Swaps in a minibinder against Halobacterium YjhB

The target is the NUDIX-family ADP-ribose pyrophosphatase YjhB from Halobacterium.

Target sequence: MTTPTGASQPLDLVPAVVAVVLDGEGRVCLVRDEKRDRWTLPMGRVDPGESVREAVVREVREEAGLVVTGPELTGVYTDPATQVFDTPDGRKQFLAHVFRCEWVDGDPEPDGDETTAVDFFAVGDYPNDLEPSDDWVVHALDGDGVEVT

Starting binder sequence: SPLSVEIIVEPEDNVEVKSYEVLQPKPDPYVVIAYLLALAGDIQEVSVTLYDKDGNKLNRASIKGLKMSKGKDDVVAVKVEAGGVAKIVVKVKD

A model of the two together, with the target as the first chain:
């Protein structure tokens, strides 16, 4: 006879935002993620009390030091095959909202905590394969309407 | 400075400015970030006008062609440069 096991860890759904920030010269902003030791798009969780557009503007400013305007939703990516992660506070499925944004002001500046560098890279010519997907950037630049998965 | 910049935010009747920020990341430019919600109709323009202490217009910039129907939100940033600014007027036109 076994003692009852604990409840299975719940899978929480977490709204998140991802930014495709364009410099107007065919380049996209990436940040160097300290923990993953990779270049990624600026991204983060949506905080209570803000909309997804507010969240993406905040995350770009916090992580990359850039002020952007007019975030335009280009895709919502939620597929459990690609959006489930183990985090310190449990398993999460991120509901990623990807926004195309225009850079208005600010110079690239990492937050010095989660990000250690910020730079612009020619589209498709990145220092590493983008995670979760380069296809998100392709659709943000060339697609029409909002892609949903 | 003992004199702070006066900020006036003038949304027309059919838009709410949920919040705003005014940044001066360098000595001359001001960047106004407006967090908007359309209450009815389409929001058309966000403009920022800078004035000196005597009320003279120093500079103005705007973003036009916003397409915000009822219930939509947006975040709009407008950059405008001037020295000697004492007042900033932010207008949001529906």
């Amino acid at each position: 006879m076994t003692t009852p096991t604990g409840a299975s860890q719940p899978l929480d759904l977490v709204p998140a935002v991802v930014a495709v920030v364009l410099d107007g010269e065919g380049r996209v902003c990436l940040v160097r993620d300290e923990k993953r030791d990779r270049w990624t798009l600026p991204m983060g969780r949506v905080d209570p009390g803000e909309s997804v557009r507010e969240a993406v503007v905040r995350e770009v400013r916090e992580e990359a030091g850039l002020v952007v305007t007019g975030p335009e939703l280009t895709g919502v990516y939620t597929d459990p095959a690609t959006q489930v992660f183990d985090t310190p506070d449990g398993r999460k499925q991120f509901l990623a909202h990807v926004f195309r944004c225009e850079w208005v002001d600010g110079d690239p500046e990492p937050d010095g905590d989660e990000t250690t560098a910020v730079d612009f890279f020619a589209v498709g010519d990145y220092p590493n394969d983008l995670e979760p997907s380069d296809d998100w950037v392709v659709h943000a630049l060339d697609g029409d309407g909002v892609e949903v998965t | 400075s003992p004199l702070s910049v006066e900020i006036i935010v003038e949304p027309e009747d059919n838009v709410e400015v949920k919040s705003y920020e005014v940044l001066q990341p360098k000595p001359d430019p001001y960047v106004v970030i407006a967090y908007l919600l359309a209450l009815a109709g389409d929001i058309q323009e966000v403009s920022v006008t800078l004035y000196d202490k005597d009320g003279n217009k120093l500079n103005r910039a705007s973003i036009k062609g916003l397409k915000m129907s009822k219930g939509k939100d947006d975040v709009v940033a407008v950059k405008v440069e001037a020295g000697g600014v004492a007042k900033i007027v932010v207008k949001v036109k529906d």

All structures and binding outcomes here are computed predictions, not measurements.

1. Problem: Is the binder variant with K26→Q and I63→E better, worse or the same as the start at binding the target? Solution: Far worse, in the prediction. The binder's loop residue K26 forms a salt bridge with target D107, while its I63 only grazes target T69. The variant has no reliable bound position. Losing the charge pair may matter, but the two swaps cannot be separated.

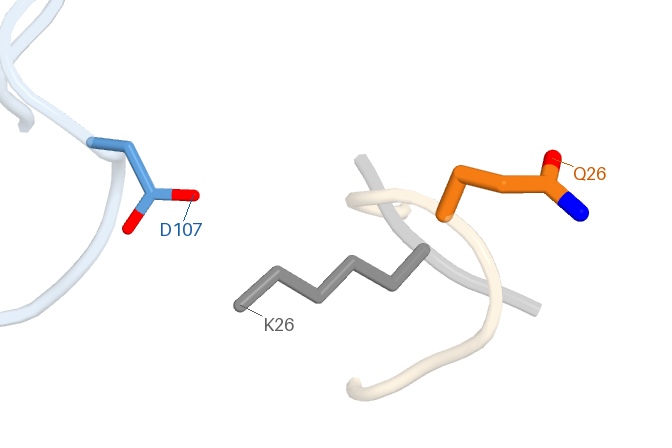
K26→Q overlaid on the earlier pose near target D107, with the old side chain gray, the new one orange and the target blue. These views use one predicted model apiece and draw its polar contacts as dashes; only those that persist from model to model count as bonds in the text.

2. Problem: Which binds more tightly, the A77→Q variant or the start? Solution: The start, by a wide predicted margin. A77, on binder strand 6, rests against target T69 and makes a backbone hydrogen bond to it. With glutamine the binder cannot be placed confidently, perhaps because this close approach leaves little room.

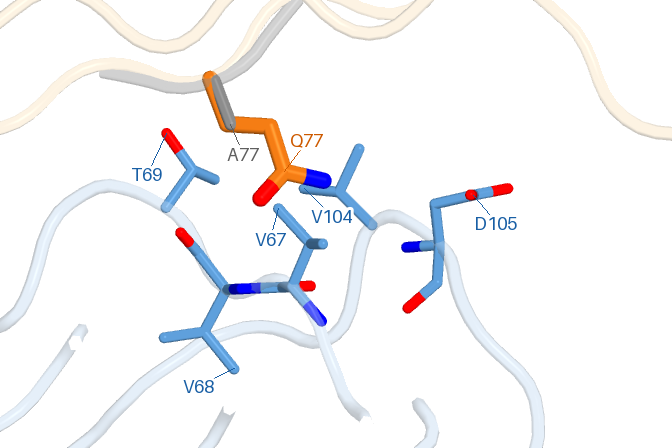
A77→Q overlaid on the earlier pose, with target V67, T69 and V104.

3. Problem: Suppose L23→D is present. Does the design become a poorer binder? Solution: No, it is predicted to be about as good, and the swap is not kept. Leucine on binder strand 2 lies against target R61, whereas aspartate only brushes target R61 and V67. A negative charge near the arginine may offset the lost packing.

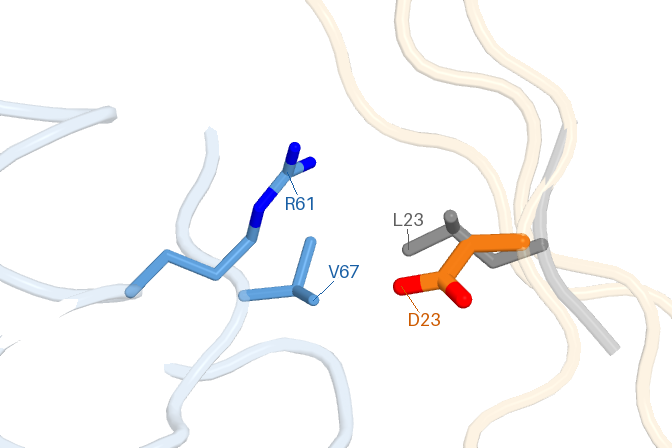
L23→D beside target R61 and V67.

4. Problem: Does V76→S compromise binding relative to the start? Solution: Yes, severely, in the model. Binder V76 hardly touches target T69, yet serine leaves no convincing complex. That contact explains little. Valine favors strands, so it may help hold strand 6 in shape.

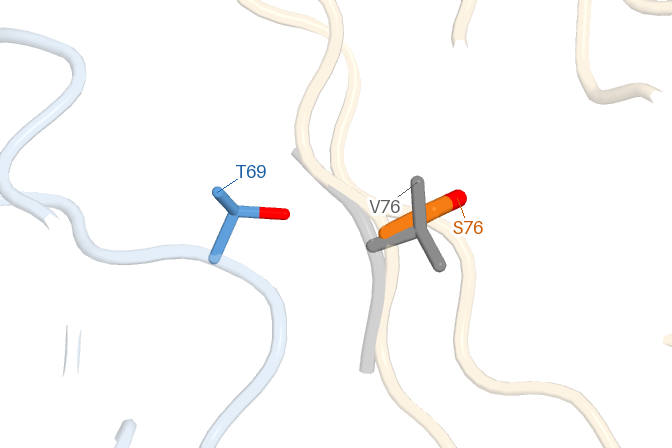
V76→S overlaid on the earlier pose near target T69.

5. Problem: Is the variant with D74→M and V75→Y better, worse or the same? Solution: Predicted binding is far worse, with no dependable pose. Binder D74 only skims target R53, G70 and P71, but binder V75 nestles against target R53, E54 and V57 and hydrogen-bonds to target G70, backbone to backbone. Tyrosine may be too large there, though either swap could be responsible.

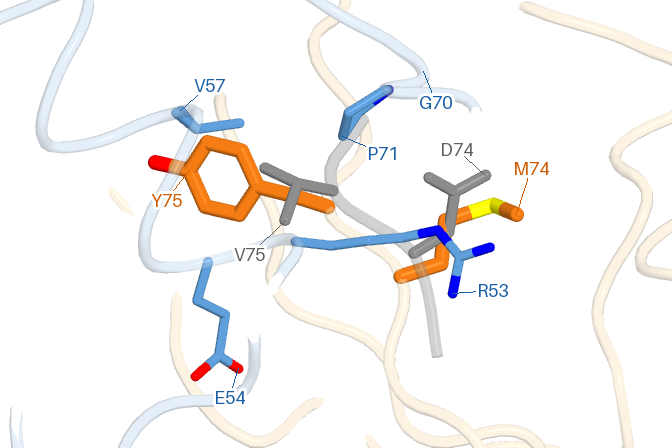
D74→M and V75→Y overlaid on the earlier pose, with target R53, E54, V57, G70 and P71.

6. Problem: Compare the variant carrying I8→E and V76→Y with the start. Which binds more tightly? Solution: The start is predicted to, by far. Binder I8 has no lasting target contact and binder V76 very little, yet the variant's placement is uncertain. Burdening strand 1 with a charge, or strand 6 with a ring, might disturb the fold.

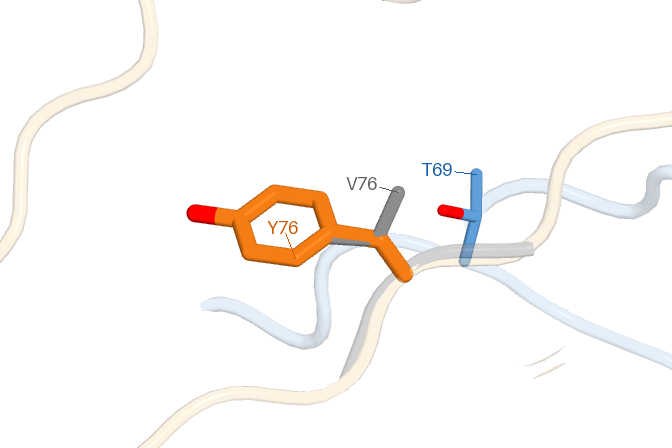
V76→Y overlaid on the earlier pose near target T69.

7. Problem: Suppose the binder carries L36→I and V89→E. Does it bind more poorly? Solution: Yes, much more poorly, as modelled, and no reliable complex emerges. Neither original residue, on strands 3 and 7, steadily touches the target, so contacts offer no explanation. The cost may lie within the binder itself.

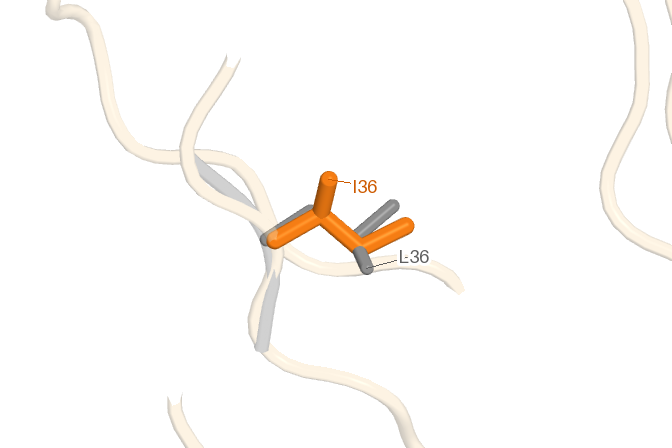
L36→I overlaid on the earlier pose, with no target residue close enough to draw.

8. Problem: Does K79→V compromise binding? Solution: Yes, the predicted loss is large. K79, on binder strand 6, lies against target D105 and forms a salt bridge with it. Valine has neither the reach nor the charge, which probably explains why the variant finds no settled position.

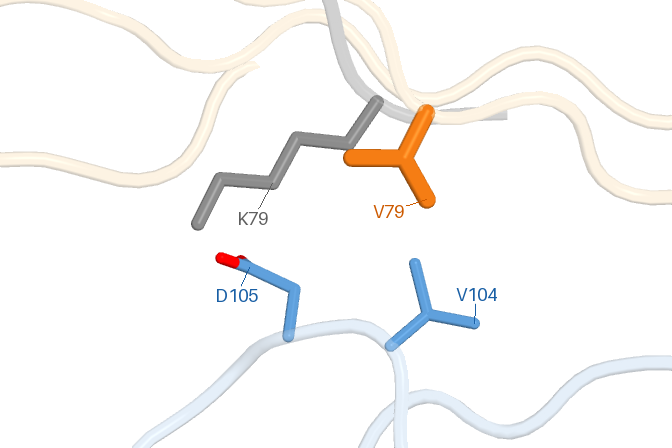
K79→V overlaid on the earlier pose near target V104 and D105.

9. Problem: With I33→W and V75→F, is binding better, worse or the same? Solution: Far worse, by prediction, and the pose is unreliable. Binder I33 meets target V67, and binder V75 sits against the target helix bearing R53, E54 and V57. Aromatic rings may overfill these spots, though neither swap is tested alone.

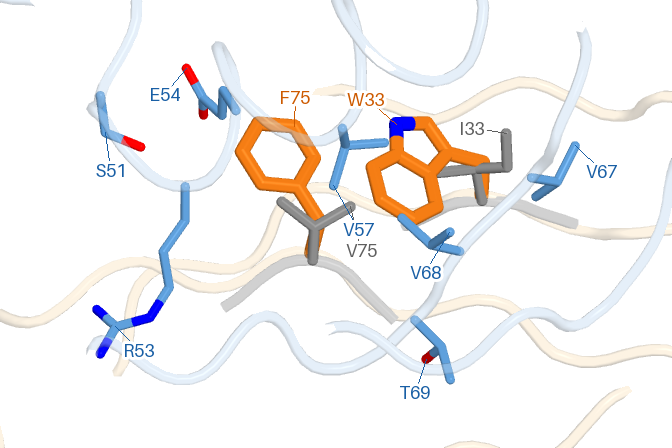
I33→W and V75→F overlaid on the earlier pose, with target R53, E54, V57 and V67.

10. Problem: Which binds more tightly, the start or the variant with L23→Q and V76→D? Solution: The prediction strongly favors the start, where binder L23 leans on target R61 and binder V76 grazes target T69. The variant cannot be placed with confidence. Since position 23 tolerates aspartate while position 76 suffers with serine, V76→D is the likelier cause.

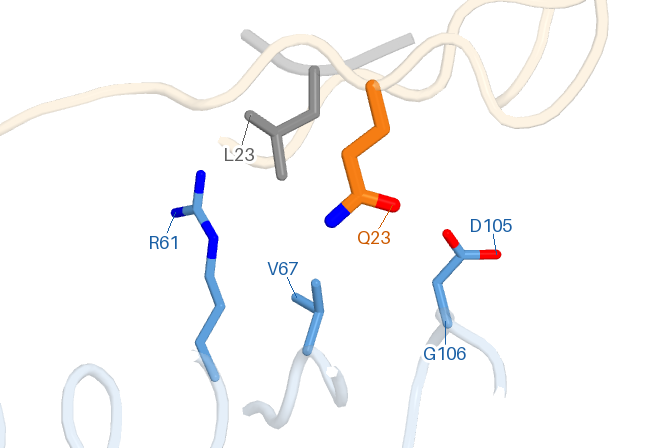
L23→Q overlaid on the earlier pose, with target R61, V67, D105 and G106.

11. Problem: Suppose Y35→S is present. Does the design become a poorer binder? Solution: No, it is predicted to be a far better one, and becomes the best design so far. Tyrosine on binder strand 3 presses against target E54; serine keeps that contact and adds a hydrogen bond. Binder A77 also gains packing with target V104, and binder D73 no longer sits near the like charge of target E54. The small hydroxyl side chain seems to let the surfaces settle together.

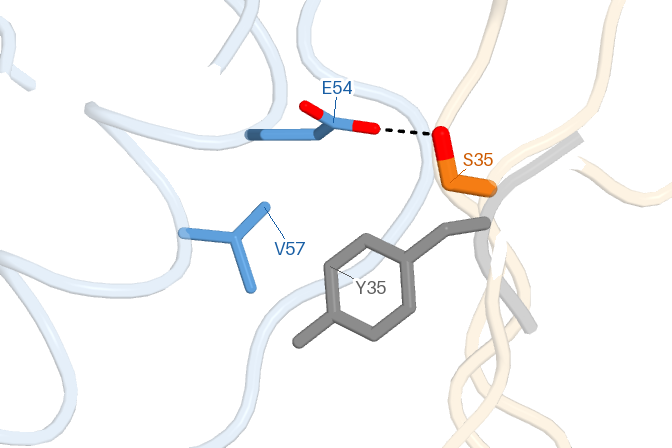
Y35→S beside target E54 and V57.

12. Problem: Does D73→N compromise binding relative to the best design so far, which now carries S35? Solution: Yes, the computed drop is steep. On binder strand 6, asparagine keeps aspartate's hydrogen bond to target S51 and its backbone hydrogen bond to target R53, but loses the salt bridge to that arginine. The side chains are similar in shape, so the charge appears to be what counts.

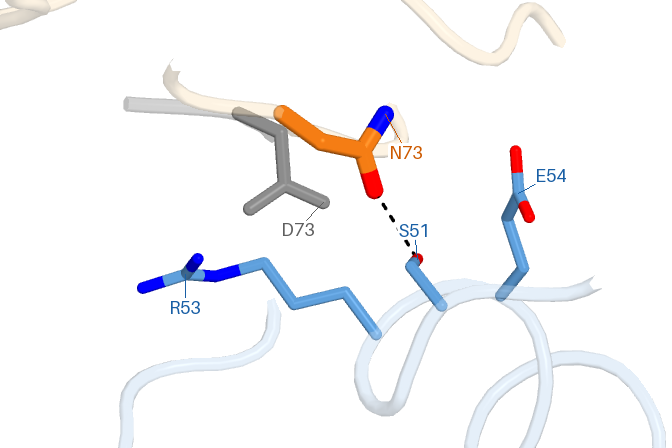
D73→N beside target S51, R53 and E54.

13. Problem: Is the variant with E21→F and D73→T better, worse or the same? Solution: It is expected to bind far worse, and has no trustworthy pose. The swaps remove the binder's salt-bridge partners for target R61 and R53, respectively. Losing D73 may suffice, so the share due to E21 is unknown.

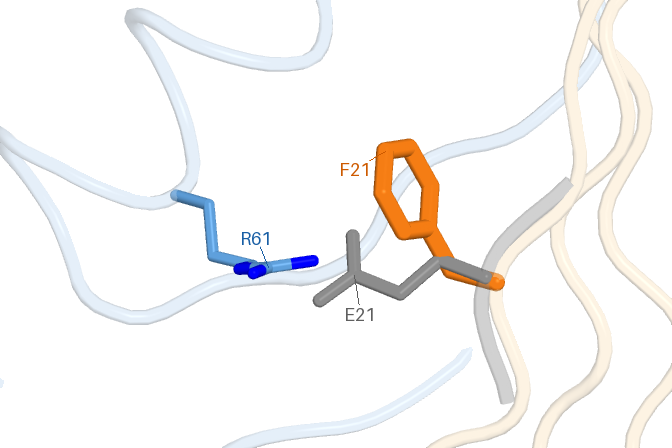
E21→F overlaid on the earlier pose near target R61.

14. Problem: Compare K79→W with the best design so far. Which binds more tightly? Solution: The lysine design, by a large predicted margin. Tryptophan offers ample surface but no salt bridge to target D105, and the pose becomes uncertain. Together with the valine result, this suggests that hydrophobic contact cannot replace the positive charge.

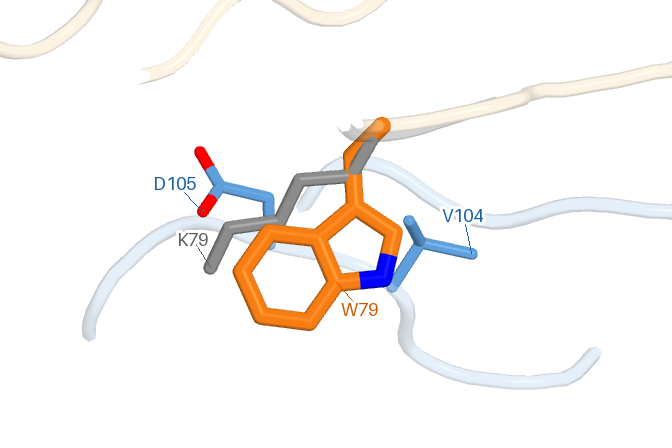
K79→W overlaid on the earlier pose near target V104 and D105.

15. Problem: Suppose D74→N is present. Is the binder poorer for it? Solution: Yes, far poorer in the prediction, with no clear bound position. The aspartate's faint contacts with target R53, G70 and P71 do not account for this. Longer-range attraction to the arginine is one possibility.

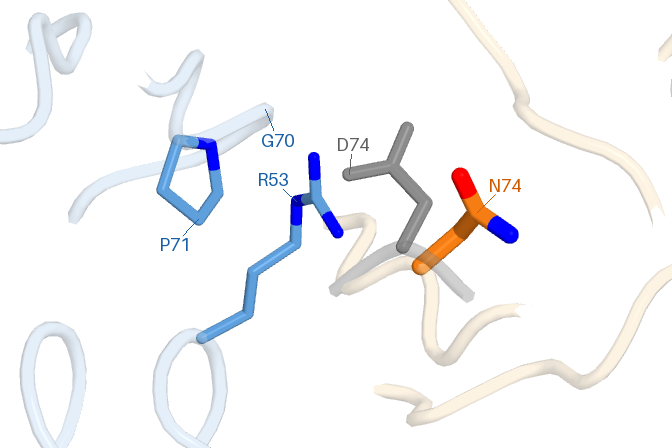
D74→N overlaid on the earlier pose, with target R53, G70 and P71.

16. Problem: Does S35→N compromise binding? Solution: Yes, heavily, as computed. Binder S35 hydrogen-bonds to target E54, and although asparagine can also donate hydrogen bonds, it yields no reliable complex. Size alone is an unlikely reason, since the larger tyrosine allows a pose. Serine's particular geometry may matter.

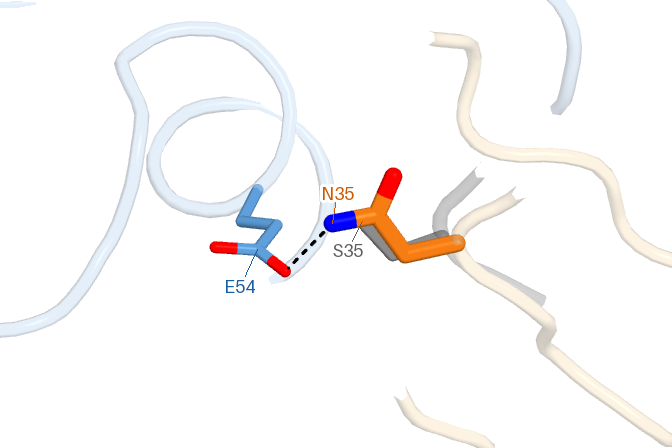
S35→N beside target E54.

17. Problem: Is the P29→R variant better, worse or the same as the best design so far? Solution: Better, in predicted binding, and the swap is kept. Proline on binder strand 3 makes no lasting target contact, whereas arginine forms a salt bridge with target D105. Binder K79 also gains a hydrogen bond to the backbone of target V104. A second positive partner seems to suit this acidic spot.

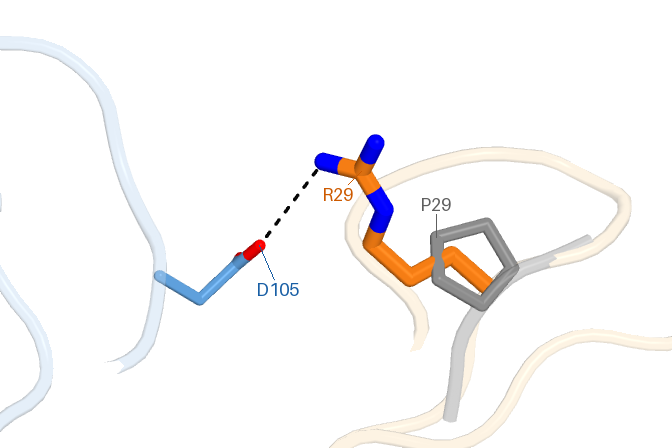
P29→R beside target D105.

18. Problem: Which binds more tightly, the design with S35 and R29 or a variant adding S4→D and K72→Q? Solution: The variant is predicted to, and both swaps are kept. Binder K72, on strand 6, holds a positive charge near target R53, while neutral glutamine just brushes that arginine. Binder loop position 4 has no steady target contact before or after. Relief of repulsion is plausible, but neither swap is isolated.

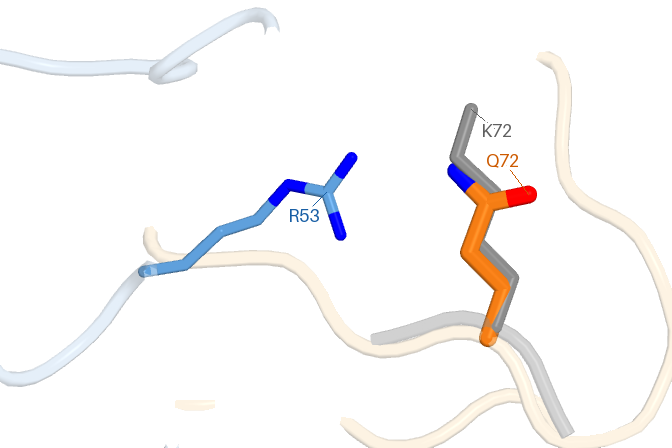
K72→Q beside target R53.

The best design overall carries S4→D, P29→R, Y35→S and K72→Q. It ranks far above the start in predicted binding, and its interface is modelled with confidence.

Final sequence: SPLDVEIIVEPEDNVEVKSYEVLQPKPDRYVVIASLLALAGDIQEVSVTLYDKDGNKLNRASIKGLKMSKGQDDVVAVKVEAGGVAKIVVKVKD

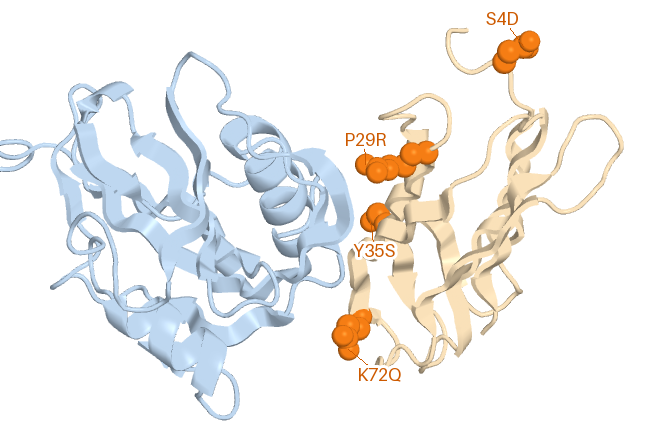
The whole final complex, with the target pale blue, the binder pale orange and side chains that differ from the start as orange spheres.

What, then, does this target want? The predictions favor a binder whose strand 6 makes backbone hydrogen bonds to target G70 and T69 through compact V75 and A77. Alongside, binder L23, V31 and I33 supply packing against target R61, D105 and V67, although position 23 also accepts aspartate. At binder position 35, a serine bonded to target E54 is preferred to tyrosine or asparagine.

Around these contacts, the predictions favor complementary charges: binder D73 for target R53, binder E21 for target R61, binder K18 for target E54, and binder R29 and K79 for target D105. Single swaps support D73, R29 and K79 most directly, and also argue for keeping binder D74 and V76 despite their slight contacts. The models disfavor neutralizing binder positions 73, 74 or 79, or putting glutamine at 77. Less certainly, since the evidence comes from paired swaps, they warn against aromatic bulk at 33 and 75, acids in place of hydrophobic residues at 8, 63 and 89, and a positive charge beside target R53.